Q: A lone tryptophan sits on a strand near the start of the target, a MerR family transcriptional regulator from Advenella. How does a 74-residue minibinder engage it?

The target: MSVQITETIWLNQDEVCSLQHVAAVSGLSEADIMDLVETGVLSPVSEQTDSGMFYSECIVVARKARRLRDDFDLNADAVALVLNLLRRVDALESELQALQPAARRSRQPK

The starting binder: MKGYLAFKDKESGRWLIVEFEFDPNGAIDIKIIYFEIDGKEYELDPDSELFKEYYDELKDHIDEEIREYLEKNQ

Backbone model:
């Protein structure tokens, strides 16, 4: 039995996808996705359009939101808080990594 | 380079999520295959026959996607 692939979405290359795709791939309802938008966890590509288009990275975030809700019994506000904290951790780790060569150079002039 | 793709399987209607590594010269190493049932993610056992079958089926698709990606982003 072979697999027949009808659609492909890159999840880490800034592709644009519809609300329907975000819901389908993340395993959330469209209403759940819109709740994440209301809490600021997700943002559509443009707030001025009614198209409901999202960057495909939103699927990754939405899947994390679903897992947090289901695994830890978190309400929507708690999910948003955790996801915002994880984003900040990722940003700080990136800043730390970018600083390590410069920090080594400035702290260890030898 | 890391790749992260979602594939929709026509017969099941389910999405397969694949994490893989590739280099700009086209070599691929599929690391993880997930699929979803009822909103819950299931990781395929890499030693399973099912993983091996998906690996063989998906590798050609991933090769094509990487080639198109690299051509578009030259």
């Amino acid at each position: 039995m072979s697999v027949q692939i009808t659609e492909t979405i890159w999840l880490n290359q800034d592709e644009v996808c519809s609300l329907q795709h975000v819901a389908a791939v993340s395993g959330l309802s469209e209403a759940d996705i819109m709740d994440l938008v209301e809490t600021g966890v997700l943002s559509p590509v443009s707030e001025q359009t009614d198209s409901g288009m999202f960057y495909s990275e939103c699927i990754v975030v939405a899947r994390k939101a679903r897992r947090l809700r289901d695994d830890f019994d978190l309400n929507a506000d708690a999910v948003a808080l955790v996801l915002n904290l994880l984003r900040r951790v990722d940003a700080l780790e990136s800043e730390l990594q970018a600083l390590q060569p410069a920090a080594r150079r400035s702290r260890q002039p030898k | 380079m890391k790749g992260y793709l979602a594939f929709k399987d026509k017969e099941s209607g389910r999405w397969l999520i694949v994490e893989f590594e590739f280099d700009p010269n086209g070599a691929i190493d599929i690391k993880i295959i997930y699929f979803e049932i009822d909103g819950k993610e299931y990781e395929l056992d890499p030693d399973s026959e099912l993983f091996k079958e998906y690996y063989d089926e998906l590798k050609d698709h991933i090769d094509e996607e990487i080639r198109e990606y690299l051509e578009k982003n030259q």

A: The binder's first strand pairs with that target strand, while its Leu5, Phe20, Phe22, Glu65 and Tyr69 surround target Trp10. All structures here are computed, and each effect reflects a model's rating of the interface rather than a measurement.

Q: What does Glu36Leu do? This third-strand glutamate forms salt bridges with target Arg63 and Arg66.

A: The predicted effect is positive, making this the current lead. Leu36 rests against target Val25, and binder Lys8 gains a salt bridge to target Glu7. Covering a nonpolar patch may be worth more than exposed charge pairs.

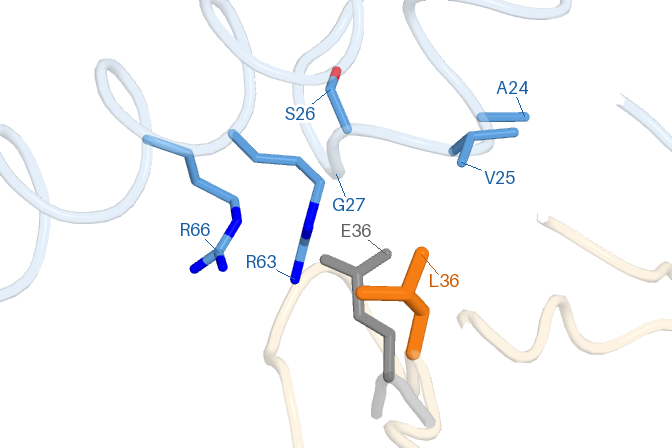
Glu36Leu near target Val25, Arg63 and Arg66, with the old side chain gray, the new orange and target residues blue. These views use one predicted model apiece and draw its polar contacts as dashes; some don't hold up in repeat predictions, and the text doesn't count them.

Q: And Asp9Leu/Lys40Asp/Glu41Gln? Asp9 grazes target residues 3 to 5, Lys40 grazes target Arg66, and fourth-strand Glu41 pairs with target Arg63, Arg66 and Arg67.

A: The predicted effect is neutral, so the lead stands. Leu9 remains peripheral, Asp40 pairs with target Arg66, and Gln41 hydrogen-bonds to target Arg63. The new charge pair may offset those lost.

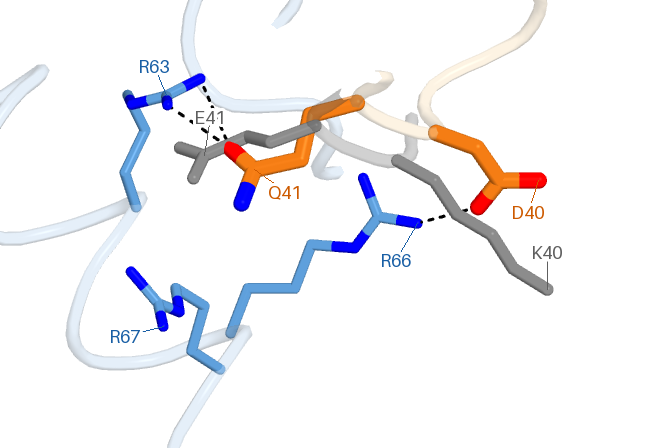
Lys40Asp and Glu41Gln beside target Arg63, Arg66 and Arg67.

Q: What about Tyr4Lys? This first-strand tyrosine makes backbone bonds to target Leu11 and Asn12, lies against both and Val60, and hydrogen-bonds to Arg63.

A: Its predicted effect is strongly negative, with no dependable placement of the binder. Lysine probably replaces the ring poorly and brings positive charge near the target's arginines.

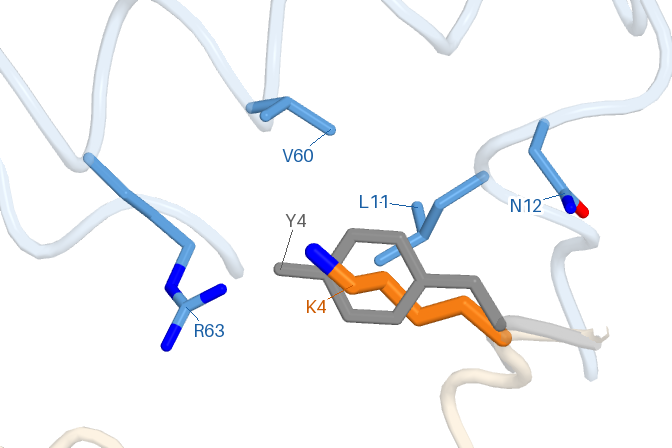
Tyr4Lys overlaid on the lead's pose, near target Leu11, Asn12, Val60 and Arg63.

Q: Glu53, in the binder's helix, just brushes target Met1. How does Glu53Gln fare?

A: It is predicted to be neutral and is not kept. Gln53 sits more closely against that methionine, but a probably mobile chain end offers little grip.

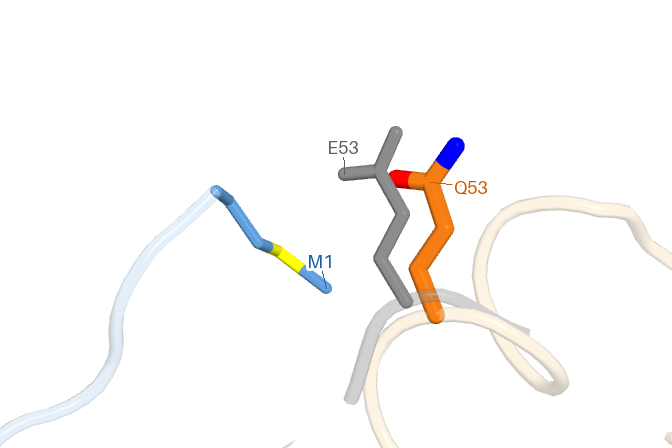
Glu53Gln beside target Met1.

Q: And Ala6Gly? Ala6 pairs its backbone with target Ile9 and touches target Leu11.

A: A large negative effect is predicted, and the binding mode becomes uncertain. Glycine likely leaves a gap and loosens the pairing strand.

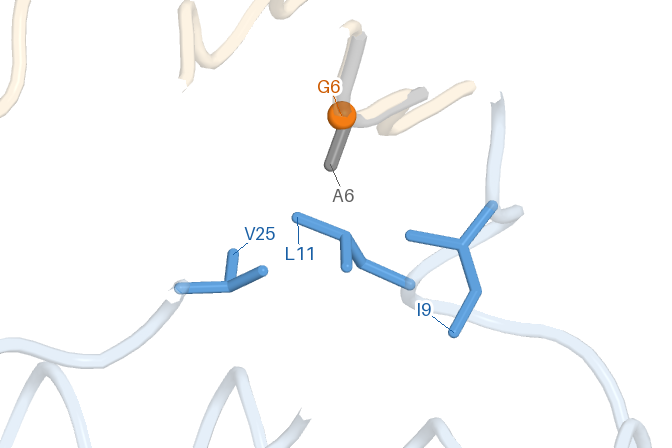
Ala6Gly near target Ile9, Leu11 and Val25.

Q: What happens with Glu41Asp? Glu41 lies along target Arg63 and pairs with all three arginines.

A: The predicted effect is positive, and this mutant becomes the current lead. Asp41 retains all three salt bridges. Binder Leu36 now reaches target Gly27, while binder Ile17 leaves target Val25. The shorter acid may let the sheet settle better, though the contacts do not establish that.

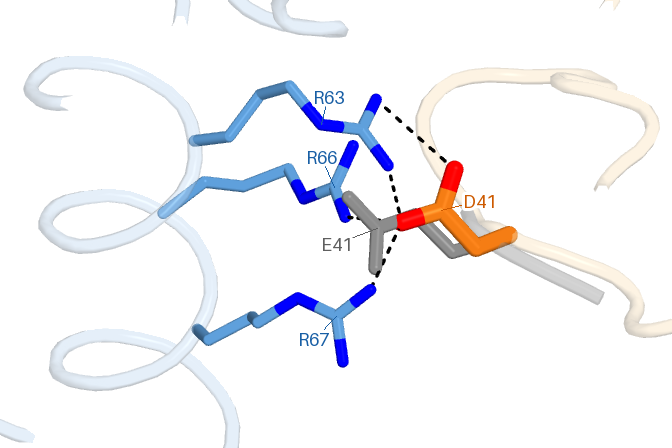
Glu41Asp facing target Arg63, Arg66 and Arg67.

Q: How about Tyr4Phe/Phe7Trp/Trp15Phe? On the target, Tyr4 touches Leu11, Asn12 and Val60, Phe7 touches Ile5 and Thr8, and second-strand Trp15 spans Glu7, Ile9, His21, Ala24 and Val25.

A: Together their predicted effect is sharply negative, and no convincing complex emerges. Ring size or shape may matter, but no single swap can be blamed.

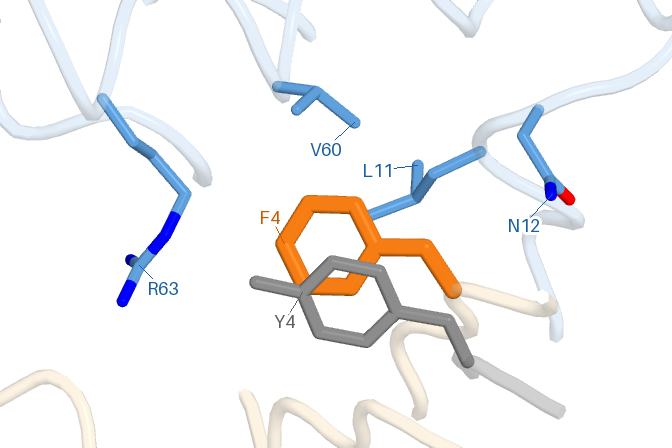
Tyr4Phe near target Leu11, Asn12, Val60 and Arg63.

Q: And Glu57Asp? This helix glutamate touches target Ser2 and Val3, hydrogen-bonding to the valine's backbone.

A: The prediction is neutral, leaving the lead in place. Asp57 makes the same contacts, so length seems unimportant here.

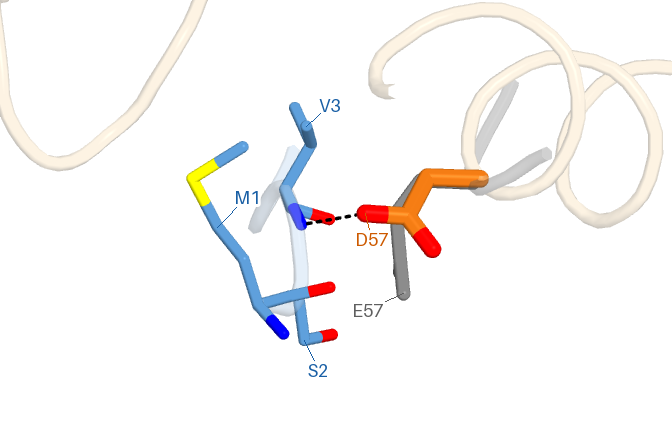
Glu57Asp beside target Met1, Ser2 and Val3.

Q: What if that same glutamate turns nonpolar, with Glu57Leu?

A: The predicted effect is negligible, and Glu57 stays. Leu57 gives up the hydrogen bond and leans on target Met1 and Val3, apparently an even trade.

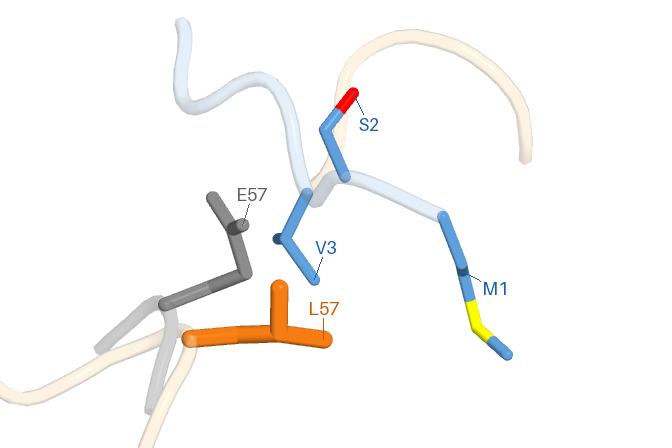
Glu57Leu beside target Met1, Ser2 and Val3.

Q: What does Tyr4Lys do now that the lead carries Asp41? The tyrosine still contacts target Leu11, Asn12 and Val60.

A: The predicted effect is negative, though less severe than before. Lys4 preserves the backbone bonds but misses target Val60. Binder Leu36 also loses target Gly27, and Asp41 loses target Arg67. The ring seems to help seat the whole sheet.

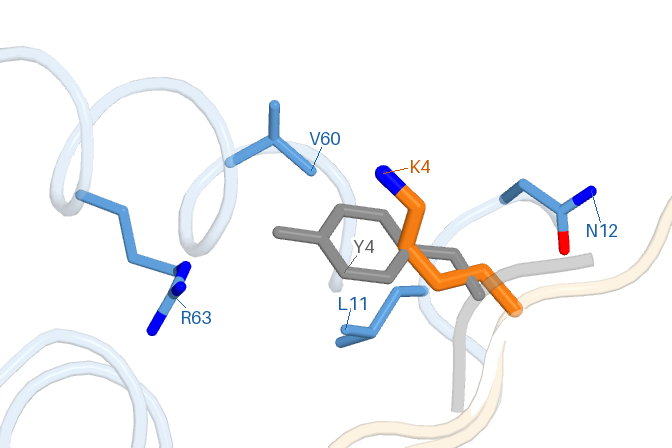
Tyr4Lys near target Leu11, Asn12, Val60 and Arg63.

Q: And Asp9His/Asp41Glu/Glu65Val? Asp9 skims the target's first residues, Asp41 holds the arginines, and helix residue Glu65 touches target Thr8 and hydrogen-bonds to Trp10.

A: This mutant has a negative predicted effect. His9 meets target Val3, Glu41 keeps the salt bridges, and Val65 touches only target Trp10. Binder Glu57 loses its backbone bond to the target. Undoing the helpful shortening at 41 plausibly contributes, but the swaps are confounded.

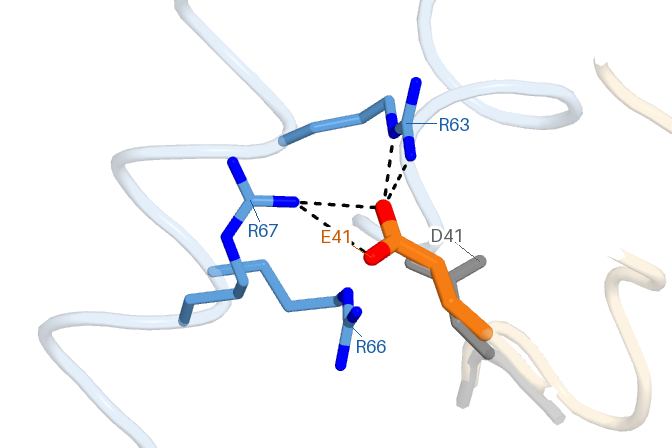
Asp41Glu facing target Arg63, Arg66 and Arg67.

Q: Gly3, on the pairing strand, is only loosely near target Trp10 and Asn12. What does Gly3Thr bring?

A: A negative predicted effect. Thr3 rests on the tryptophan, but binder Tyr4 loses its packing against target Asn12 and Val60. The added side chain may displace its neighbor.

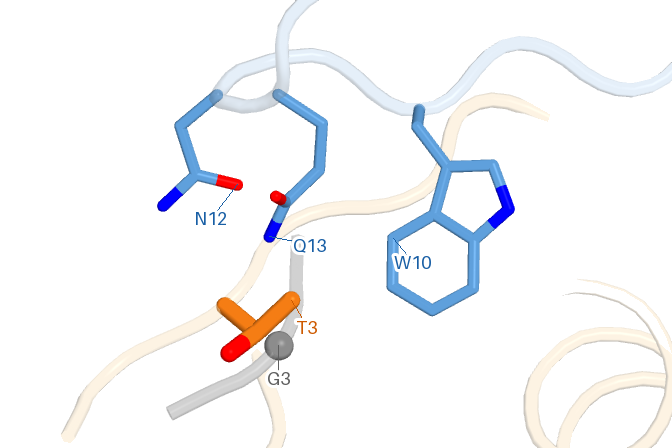
Gly3Thr near target Trp10, Asn12 and Gln13.

Q: How does Ala6Asn/Leu36Tyr/Asp41Asn fare? On the target, Ala6 sits against Leu11 and Val25, Leu36 against Val25 and Gly27, and Asp41 among the arginines.

A: The predicted effect is heavily negative, without a trustworthy pose. Polarity in a nonpolar spot, extra bulk and lost charge could each contribute.

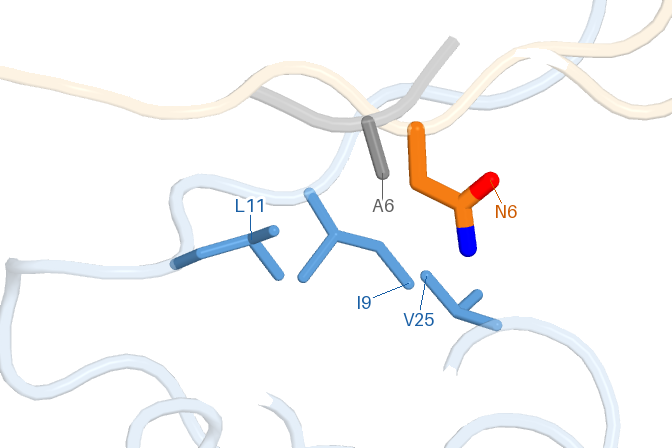
Ala6Asn overlaid on the lead's pose, near target Ile9, Leu11 and Val25.

Q: And Asp41Tyr alone, at the residue bridging those three arginines?

A: Strongly negative is the predicted effect, and the binder finds no reliable position. Tyrosine removes the charge and probably crowds the site. Bulk may matter, since Gln41 is tolerated, albeit alongside Asp40.

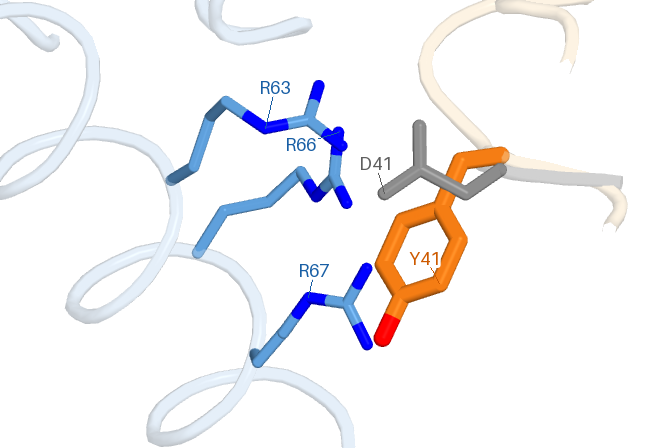
Asp41Tyr overlaid on the lead's pose, facing target Arg63, Arg66 and Arg67.

Q: What about Trp15Val/Gly39Leu/Glu65His? Trp15 spans the target from Ile9 to Val25, loop residue Gly39 grazes target Gly27 and Arg66, and Glu65 contacts target Thr8 and Trp10.

A: The predicted effect is severely negative, leaving the arrangement unresolved. Losing the broad indole or straining the loop could explain it, though neither is isolated.

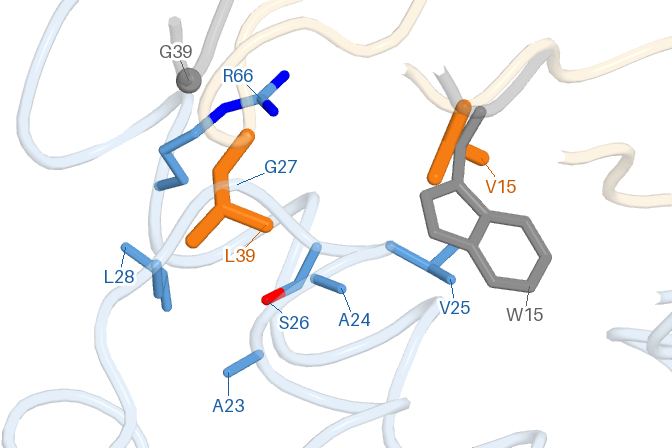
Trp15Val and Gly39Leu overlaid on the lead's pose, near target Ala24, Val25, Gly27 and Arg66.

Q: And Glu11Asp, at a loop position with no lasting target contact?

A: Its predicted effect is neutral, so it is set aside. Asp11 merely brushes target Gln4.

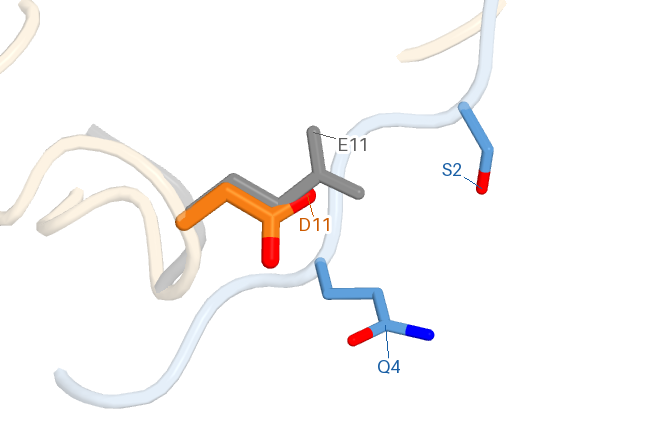
Glu11Asp near target Ser2 and Gln4.

Q: What does Glu65Val do by itself, given the glutamate's contacts with target Thr8 and Trp10?

A: The predicted effect is about nil, and the lead is unchanged. Val65 loses the hydrogen bond but still touches target Trp10, as binder Phe22 now does. This points toward the other swaps in the earlier Val65 mutant.

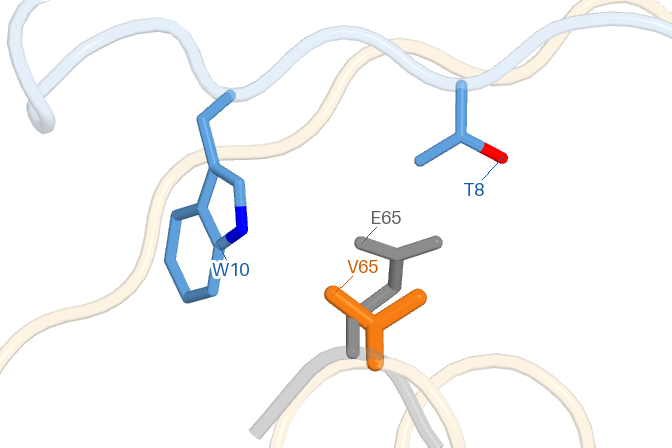
Glu65Val beside target Thr8 and Trp10.

Q: And Lys2His/Asp9Glu/His61Tyr? Lys2 has a backbone bond to target Asn12, Asp9 skims target residues 3 to 5, and helix residue His61 touches target Ile5.

A: The predicted effect is positive, giving a new lead. His2 keeps the bond, and Glu9 meets target Val3. Tyr61 lies on target Ile5 and hydrogen-bonds to its backbone, while binder Leu58 also reaches it. A firmer hold on this segment is a plausible reason, with credit shared among the swaps.

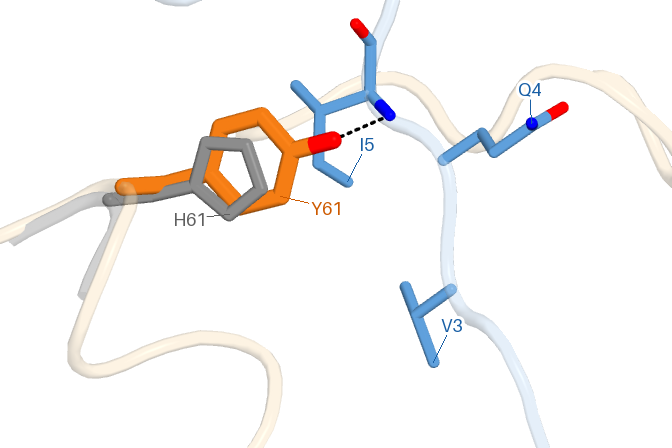
His61Tyr beside target Val3, Gln4 and Ile5.

Q: Which design comes out best overall?

A: That one, carrying Lys2His/Asp9Glu/Glu36Leu/Glu41Asp/His61Tyr. It is predicted to be far better than the start, with a confidently modelled interface.

Its sequence: MHGYLAFKEKESGRWLIVEFEFDPNGAIDIKIIYFLIDGKDYELDPDSELFKEYYDELKDYIDEEIREYLEKNQ

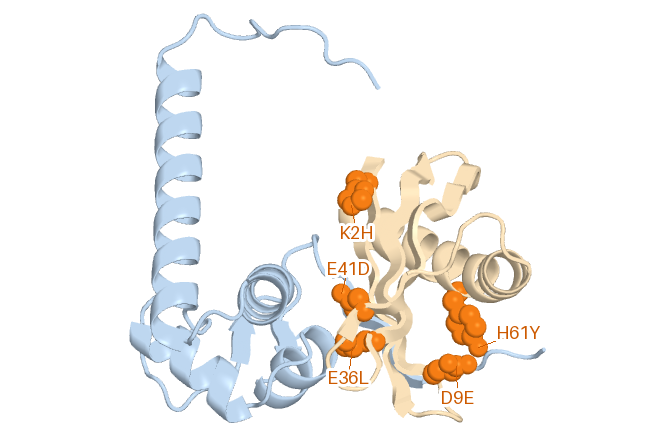
The final complex, with the target pale blue, the binder pale orange and the changed side chains as orange spheres.

Q: So what does this target want from a binder?

A: The predictions favor a strand paired along target residues 4 to 12, with tyrosine at binder position 4, alanine at 6 and glycine at 3. They favor leucine at 36 against target Val25 and a short acid at 41 facing target Arg63, Arg66 and Arg67. Binder Trp15 and Tyr61 supply broad rings against target Val25 and Ile5 respectively, though the evidence for both comes from combined swaps. Binder positions 11, 53, 57 and 65 tolerate the swaps tried. The predictions argue against lysine at 4, glycine at 6, threonine at 3 and a bulky ring at 41.